# Mutating a minibinder against a helix-turn-helix type 11 domain-containing protein

Target sequence: MSNEKESAPVSSGTLTQKKILISDLLHEGAEKGTTLAELVQLTGEDERSIRRRIQAERKAGKLILADCKNGYFLPTSTLDIQRFISSMSRRSREIAAISHAAEDALLKMTGQETLWGWQNG

Starting binder sequence: SSENLKEARSLAKEFKKALKKLKKEGKFKSEDEKEDLKSAFTSVIVHLLKLYGLDEPAKEFEEVLNQ

Folding the sequences together gives this model.
Amino acid sequence: MSNEKESAPVSSGTLTQKKILISDLLHEGAEKGTTLAELVQLTGEDERSIRRRIQAERKAGKLILADCKNGYFLPTSTLDIQRFISSMSRRSREIAAISHAAEDALLKMTGQETLWGWQNG
Amino acid sequence: SSENLKEARSLAKEFKKALKKLKKEGKFKSEDEKEDLKSAFTSVIVHLLKLYGLDEPAKEFEEVLNQ
């Protein structure tokens, strides 16, 4: 029984979607991530529905990170955000190029070498 | 400034190009997986830009990315 607090199996994909966000079910920190399978259990919705809700919440301004090992989580600080961008470089050459381009563009636009890391040296 | 808008556009175009290449190479198991990566990265960039008061570059990034 993994259900607590009756994040209950209210009929999936209706009223609770509009009141309770996926991000409201998530915890801070990569080590406290919630897998997609766990979100299926918590909401009673299928994986596709949950992914689309997460996409919509991201478009609405929610910062929801993902880690293929731990699942979905909220960042604890800008350090987690930096780690997300940096971790992308390990997934493929094309993503690594984007991770580096993002770091470079962010530096140019913000003027901050340590945008997310307080100290890099 | 107009330099920041250029940087935001360039980053968005590079990201679109990378996503298309990864899809062509079969690196995504589904369209949903690709969209998950796209939305995660978009939200991160937009969040950081807005945090530093760069709302117009953030808007430009989103607009170009979603063209």

All structures and binding effects here are computed estimates that only experiments could confirm.

## Step 1: Y52L

Is Y52L likely to harm binding relative to the parent sequence, the best design so far? No, it is predicted to be about neutral and is not kept. In binder helix 2, Y52 lies against target T110, Q112 and L115 and hydrogen-bonds to the L115 backbone. Leucine retains only the T110 contact, so the others appear dispensable here.

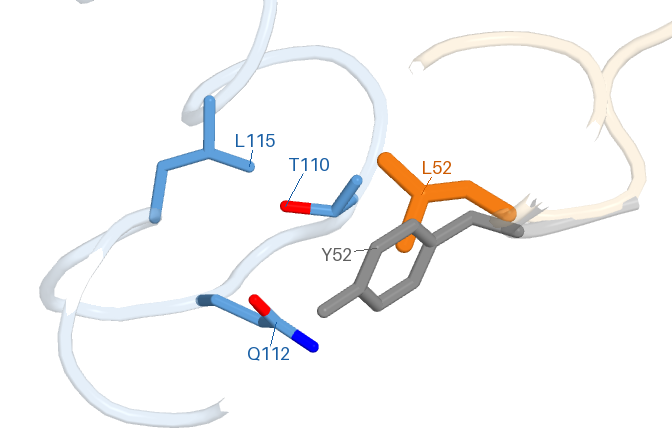
Y52L beside target T110, Q112 and L115, with the old side chain gray, the new one orange and target residues blue. Only one of the repeated predictions is pictured each time, with dashes for its possible hydrogen bonds; the discussion ignores those that don't recur across predictions.

## Step 2: N4L and S39W

Which is predicted to bind more tightly, the N4L/S39W variant or the parent sequence? The parent sequence, which stays. N4 in helix 1 touches target M109, while S39 in helix 2 meets target Q55 and hydrogen-bonds to R58. The variant cannot be placed reliably. Tryptophan may crowd the space serine occupied, but neither mutation is tested alone.

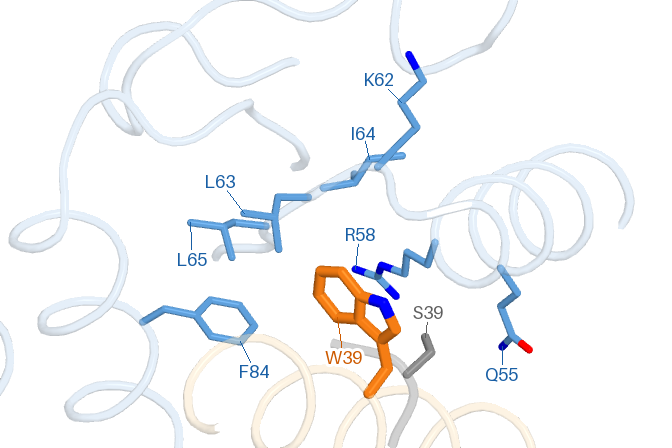
S39W with target residues including Q55 and R58.

## Step 3: N4Y

Is N4Y a predicted gain, a loss or neutral for binding? Neutral, and it is set aside. Like asparagine, tyrosine rests on target M109. This position near the start of helix 1 seems to have room for a ring without profiting from it.

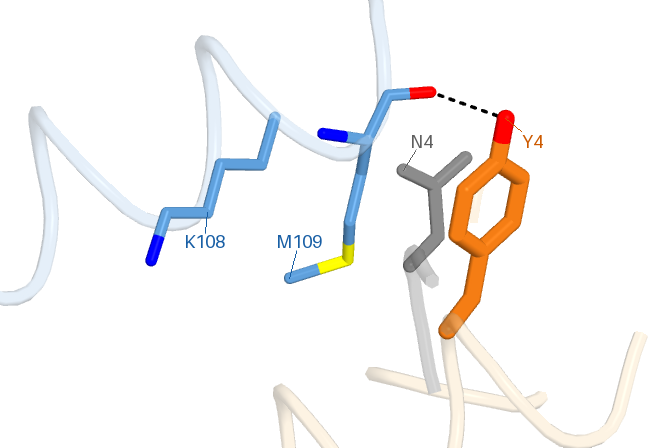
N4Y near target K108 and M109.

## Step 4: L11F

Is L11F likely to weaken binding? No, little change is expected, and L11 stays. Both side chains reach from helix 1 to target A101, A102 and A105. These alanines offer a nonpolar surface that either residue can apparently cover.

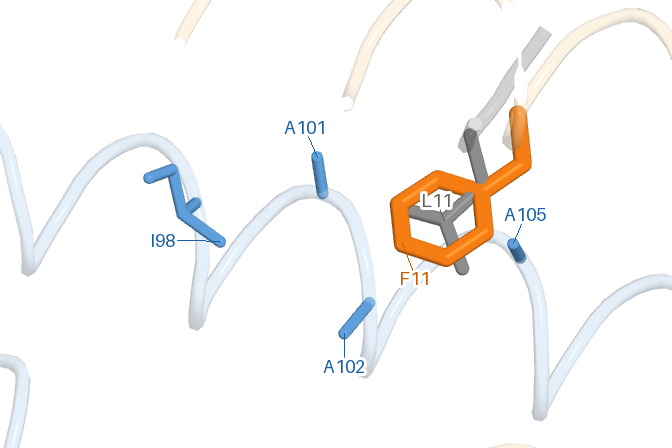
L11F with target I98, A101, A102 and A105.

## Step 5: D32E

Does the D32E variant or the parent sequence bind more tightly in the prediction? Neither; they look equivalent, so D32 remains. In helix 2, D32 forms a salt bridge with target R48, whereas the longer glutamate lies against target R51. That particular salt bridge seems unnecessary, though both variants keep a negative charge near the arginines.

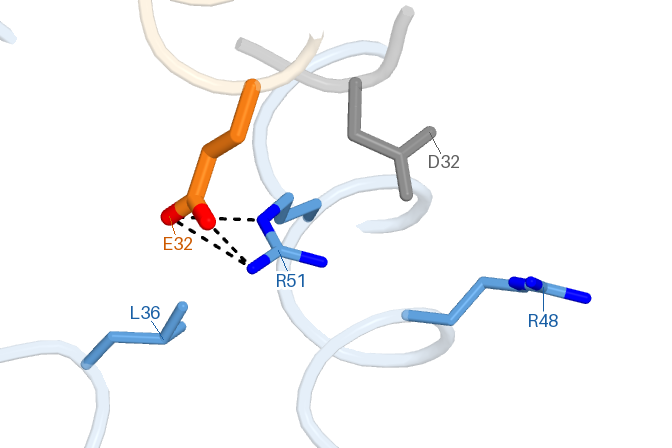
D32E near target R48 and R51.

## Step 6: L37M

Does L37M count as a predicted gain, a loss or neutral? A gain, and it joins the parent sequence. L37 in helix 2 only grazes target M88, R91 and I95, but methionine settles against M88. Its longer, flexible chain probably reaches nonpolar surface that branched leucine fits less well.

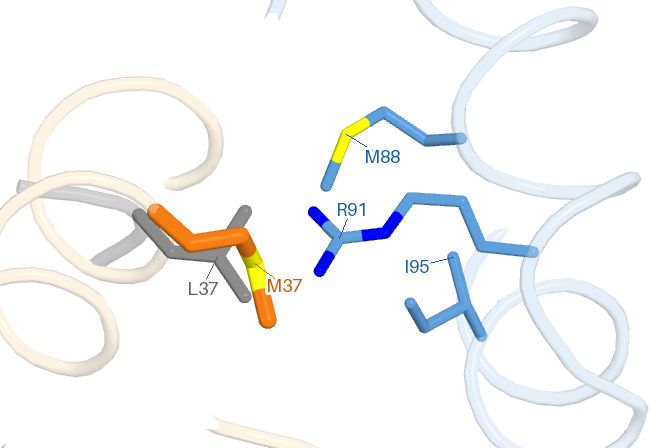
L37M with target M88, R91 and I95.

## Step 7: L49F

Is L49F likely to hurt binding? No, a large improvement is predicted, and it is carried forward. Phenylalanine keeps this helix 2 position's contacts with target L106 and M109. Nearby, binder L48 now meets target L115 and binder Y52 meets target T114, although binder K21 loses its salt bridge to target E94. The broader ring plausibly fills this hydrophobic patch more completely.

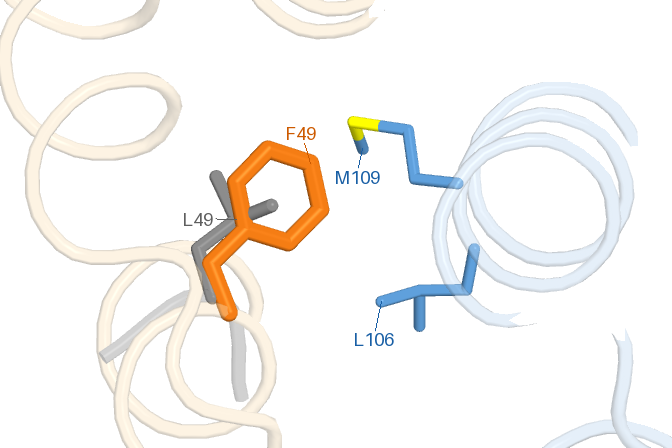
L49F beside target L106 and M109.

## Step 8: V44Y and L54W

Which should bind more tightly, the V44Y/L54W variant or the parent sequence? The prediction favors the parent sequence, which is retained. V44 in helix 2 touches target F84 and I85, and tyrosine adds I81. L54, in the following loop, touches target M109, and tryptophan adds L106. Several helix 1 contacts rearrange, so the added bulk may disturb the fit, but either mutation could be responsible.

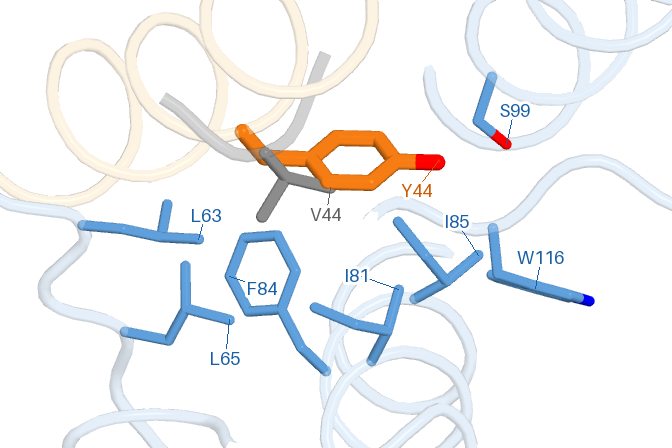
V44Y among target residues including I81, F84 and I85.

## Step 9: E25D

Is the computed effect of E25D a gain, a loss or neutral? Neutral, so E25 stays. This helix 1 residue sits close to target E94, which is also negative. Aspartate is shorter but leaves the like charges near each other, probably preserving any repulsion.

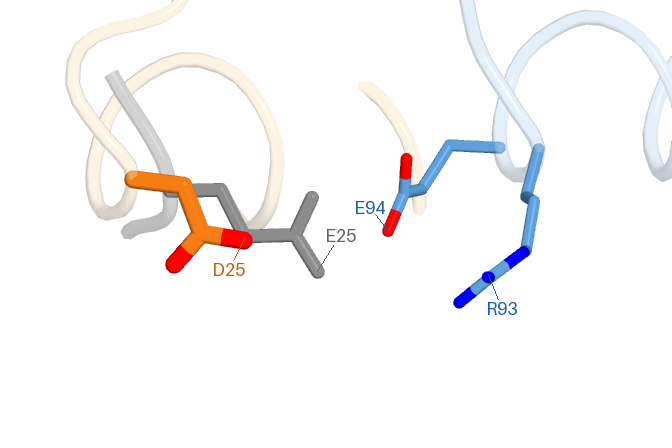
E25D near target R93 and E94.

## Step 10: H47Q

Is H47Q likely to harm binding? Yes, weaker binding is predicted, and it is discarded. Both residues touch target L63 from helix 2, so the contacts alone do not explain the loss. Histidine's flat ring may cover the leucine better than a flexible amide does.

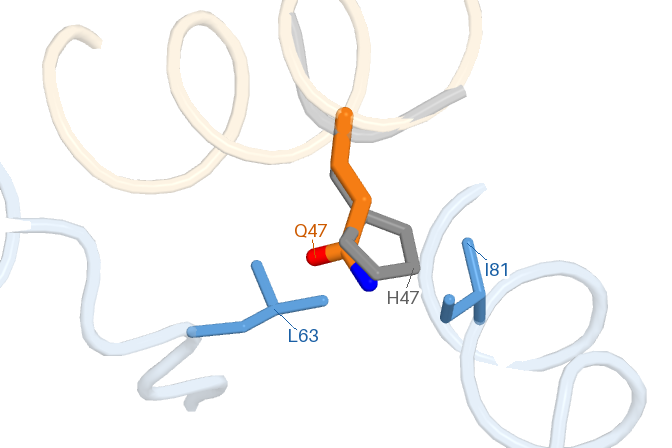
H47Q with target L63 and I81.

## Step 11: A40Y

Which is expected to bind more tightly, the A40Y variant or the parent sequence? The parent sequence, by a wide margin, so A40 remains. This helix 2 alanine lightly brushes target R58, I64 and F84. With tyrosine, no reliable binding arrangement emerges, suggesting too little room for a large ring.

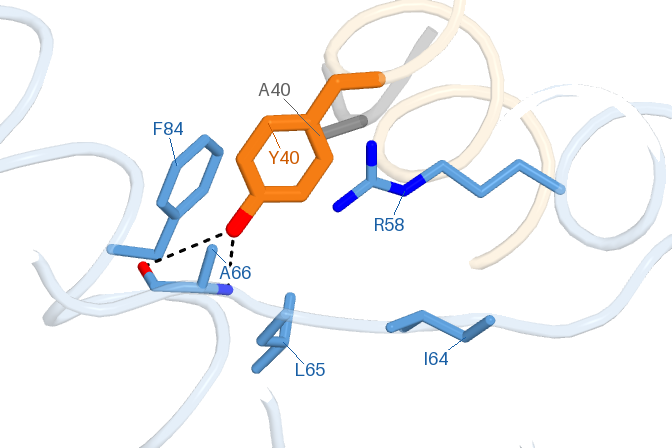
A40Y with target residues including R58, I64 and F84.

## Step 12: D36Y and M37T

Do D36Y and M37T together give a predicted gain, a loss or no change? A large loss, and both are dropped. In helix 2, D36 makes a salt bridge and a backbone hydrogen bond with target R58, and also hydrogen-bonds to target Y72. Tyrosine trades these for contact with target A66. Next door, M37 lies against target M88 and I95, while threonine hardly reaches I95. Polar pairing and nonpolar packing disappear together, so their costs cannot be separated.

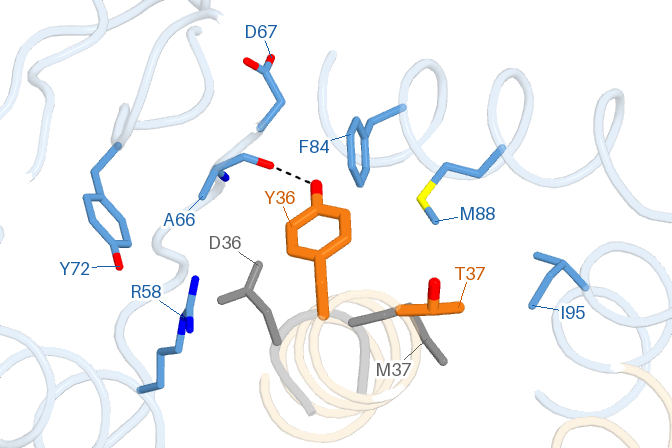
D36Y and M37T with target residues including R58, A66, Y72, M88 and I95.

## Step 13: L11D

Is L11D likely to weaken binding? Yes, a loss is predicted, and L11 is retained. Leucine covers target A101 and A102, whereas aspartate meets target I98 as the binder shifts. Binder N4 and E7 also lose touch with target M109. Since phenylalanine was tolerated here, the likely problem is placing a charge against a nonpolar surface.

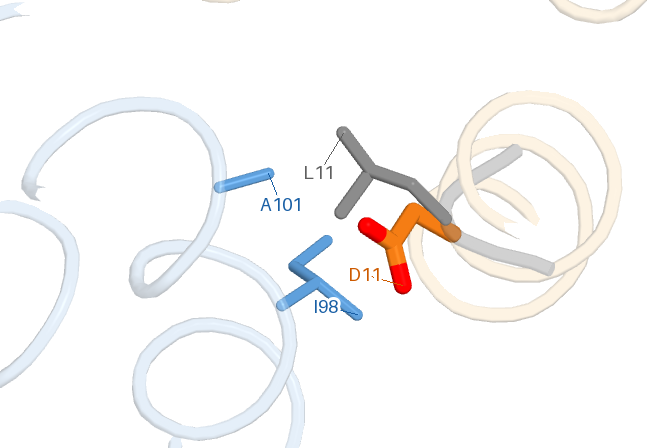
L11D near target I98 and A101, with the old binder laid onto the new pose.

## Step 14: F15W

Which has the tighter predicted binding, the F15W variant or the parent sequence? The F15W variant, which becomes the new parent sequence. Both rings reach from helix 1 to target I98, while binder A18 loses its contact with that residue. No new partner explains the gain, but the larger indole may cover I98 more fully.

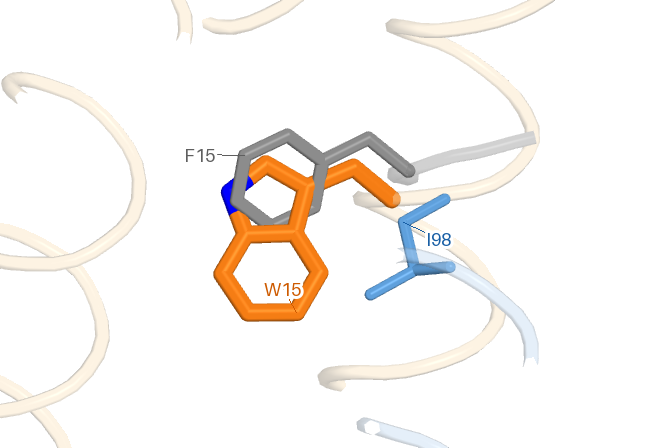
F15W beside target I98.

## Step 15: I45L

Is I45L expected to be a gain, a loss or neutral? A large loss, so I45 stays. In helix 2, I45 has no consistent target contact at this stage, and leucine only skims target A102. Yet the binder shifts on the target. Isoleucine's branching may support the packing that positions the helices, though the contacts do not establish this.

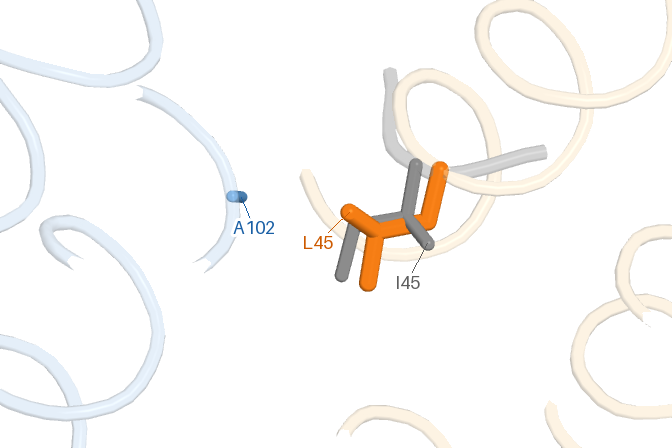
I45L near target A102.

## Step 16: S10N and L22M

Are S10N and L22M together likely to harm binding? No, they are predicted to help, and both are carried forward. Both lie in helix 1. Position 10 has no lasting target contact before or after, while M22 touches target E94 and I95 as leucine did. Methionine may fit there more comfortably, but the contacts do not explain the gain, and neither mutation can be credited alone.

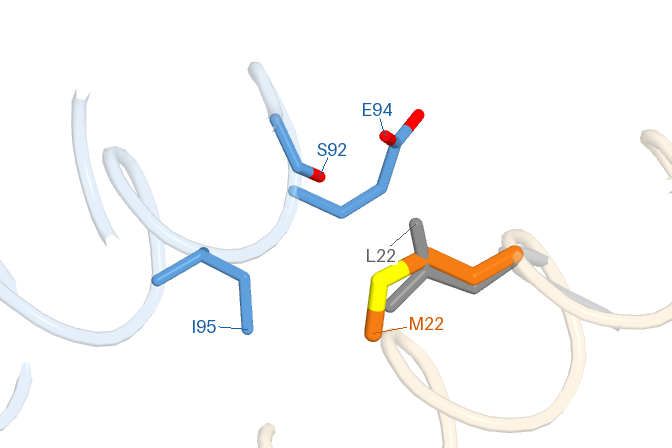
L22M with target S92, E94 and I95.

## Step 17: F41I

Which is modelled to bind more tightly, the F41I variant or the parent sequence? Neither; they look about equal, and F41 remains. From helix 2, F41 touches target M88, I95, I98 and W116, whereas isoleucine meets F84 and M88. Binder A40, V44 and I45 pick up contacts with target F84, I81 and A102, respectively, which may compensate for the missing ring.

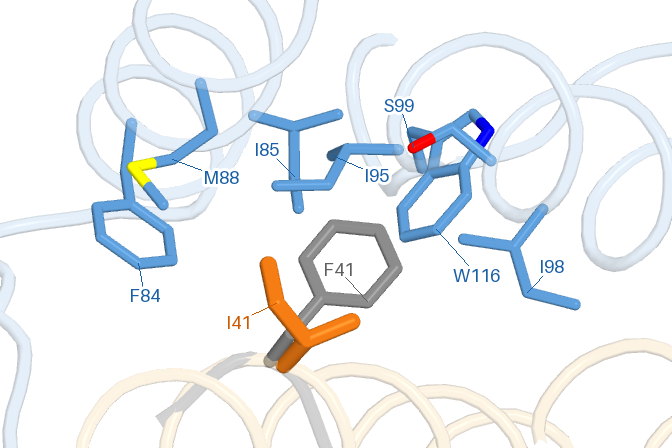
F41I among target residues including F84, M88, I95, I98 and W116.

## Step 18: A40W

Is A40W a predicted gain, a loss or neutral? A large loss, and it is not kept. Tryptophan reaches target L65, F84 and M88, making more contact than alanine. However, binder D36 loses its backbone hydrogen bond to target R58, M37 leaves target M88, and F41 leaves target I95. As with tyrosine, the ring seems too big for this spot in helix 2.

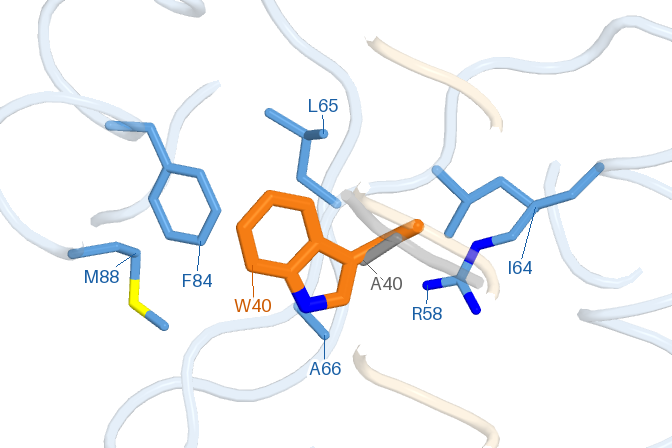
A40W with target residues including R58, L65, F84 and M88.

## What the predictions favor

The best design carries S10N, F15W, L22M, L37M and L49F. It is predicted to bind far better than the starting binder, with a confidently modelled interface.

Final binder sequence: SSENLKEARNLAKEWKKALKKMKKEGKFKSEDEKEDMKSAFTSVIVHLFKLYGLDEPAKEFEEVLNQ

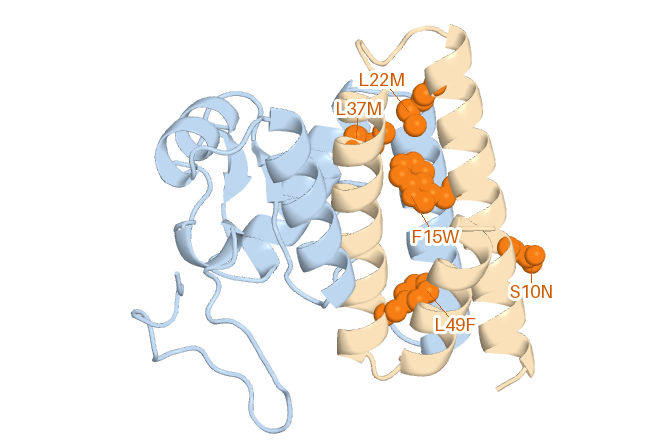
The whole final complex, with the target pale blue, the binder pale orange and the side chains that differ from the start as orange spheres.

The predictions favor well-fitted hydrophobic side chains along the target's nonpolar face. Binder position 49 benefits most, with phenylalanine against target L106 and M109. Position 15 prefers tryptophan over target I98, and position 37 prefers methionine against target M88. Position 11 accepts leucine or phenylalanine over the target's alanines, and position 41 accepts phenylalanine or isoleucine beside target M88. M22, near target I95, is supported only together with N10.

On the polar side, the best design keeps binder D36 paired with target R58 and Y72, and S39 hydrogen-bonded to R58, although neither was mutated alone. Binder positions 4, 25, 32 and 52 tolerate their individually tested substitutions.

The predictions argue against large rings at binder position 40, aspartate at 11, leucine in place of I45 and glutamine in place of H47. They also disfavor the pairs N4L/S39W, V44Y/L54W and D36Y/M37T. Extra bulk appears to help only where it fits without displacing the neighbors that hold the interface together.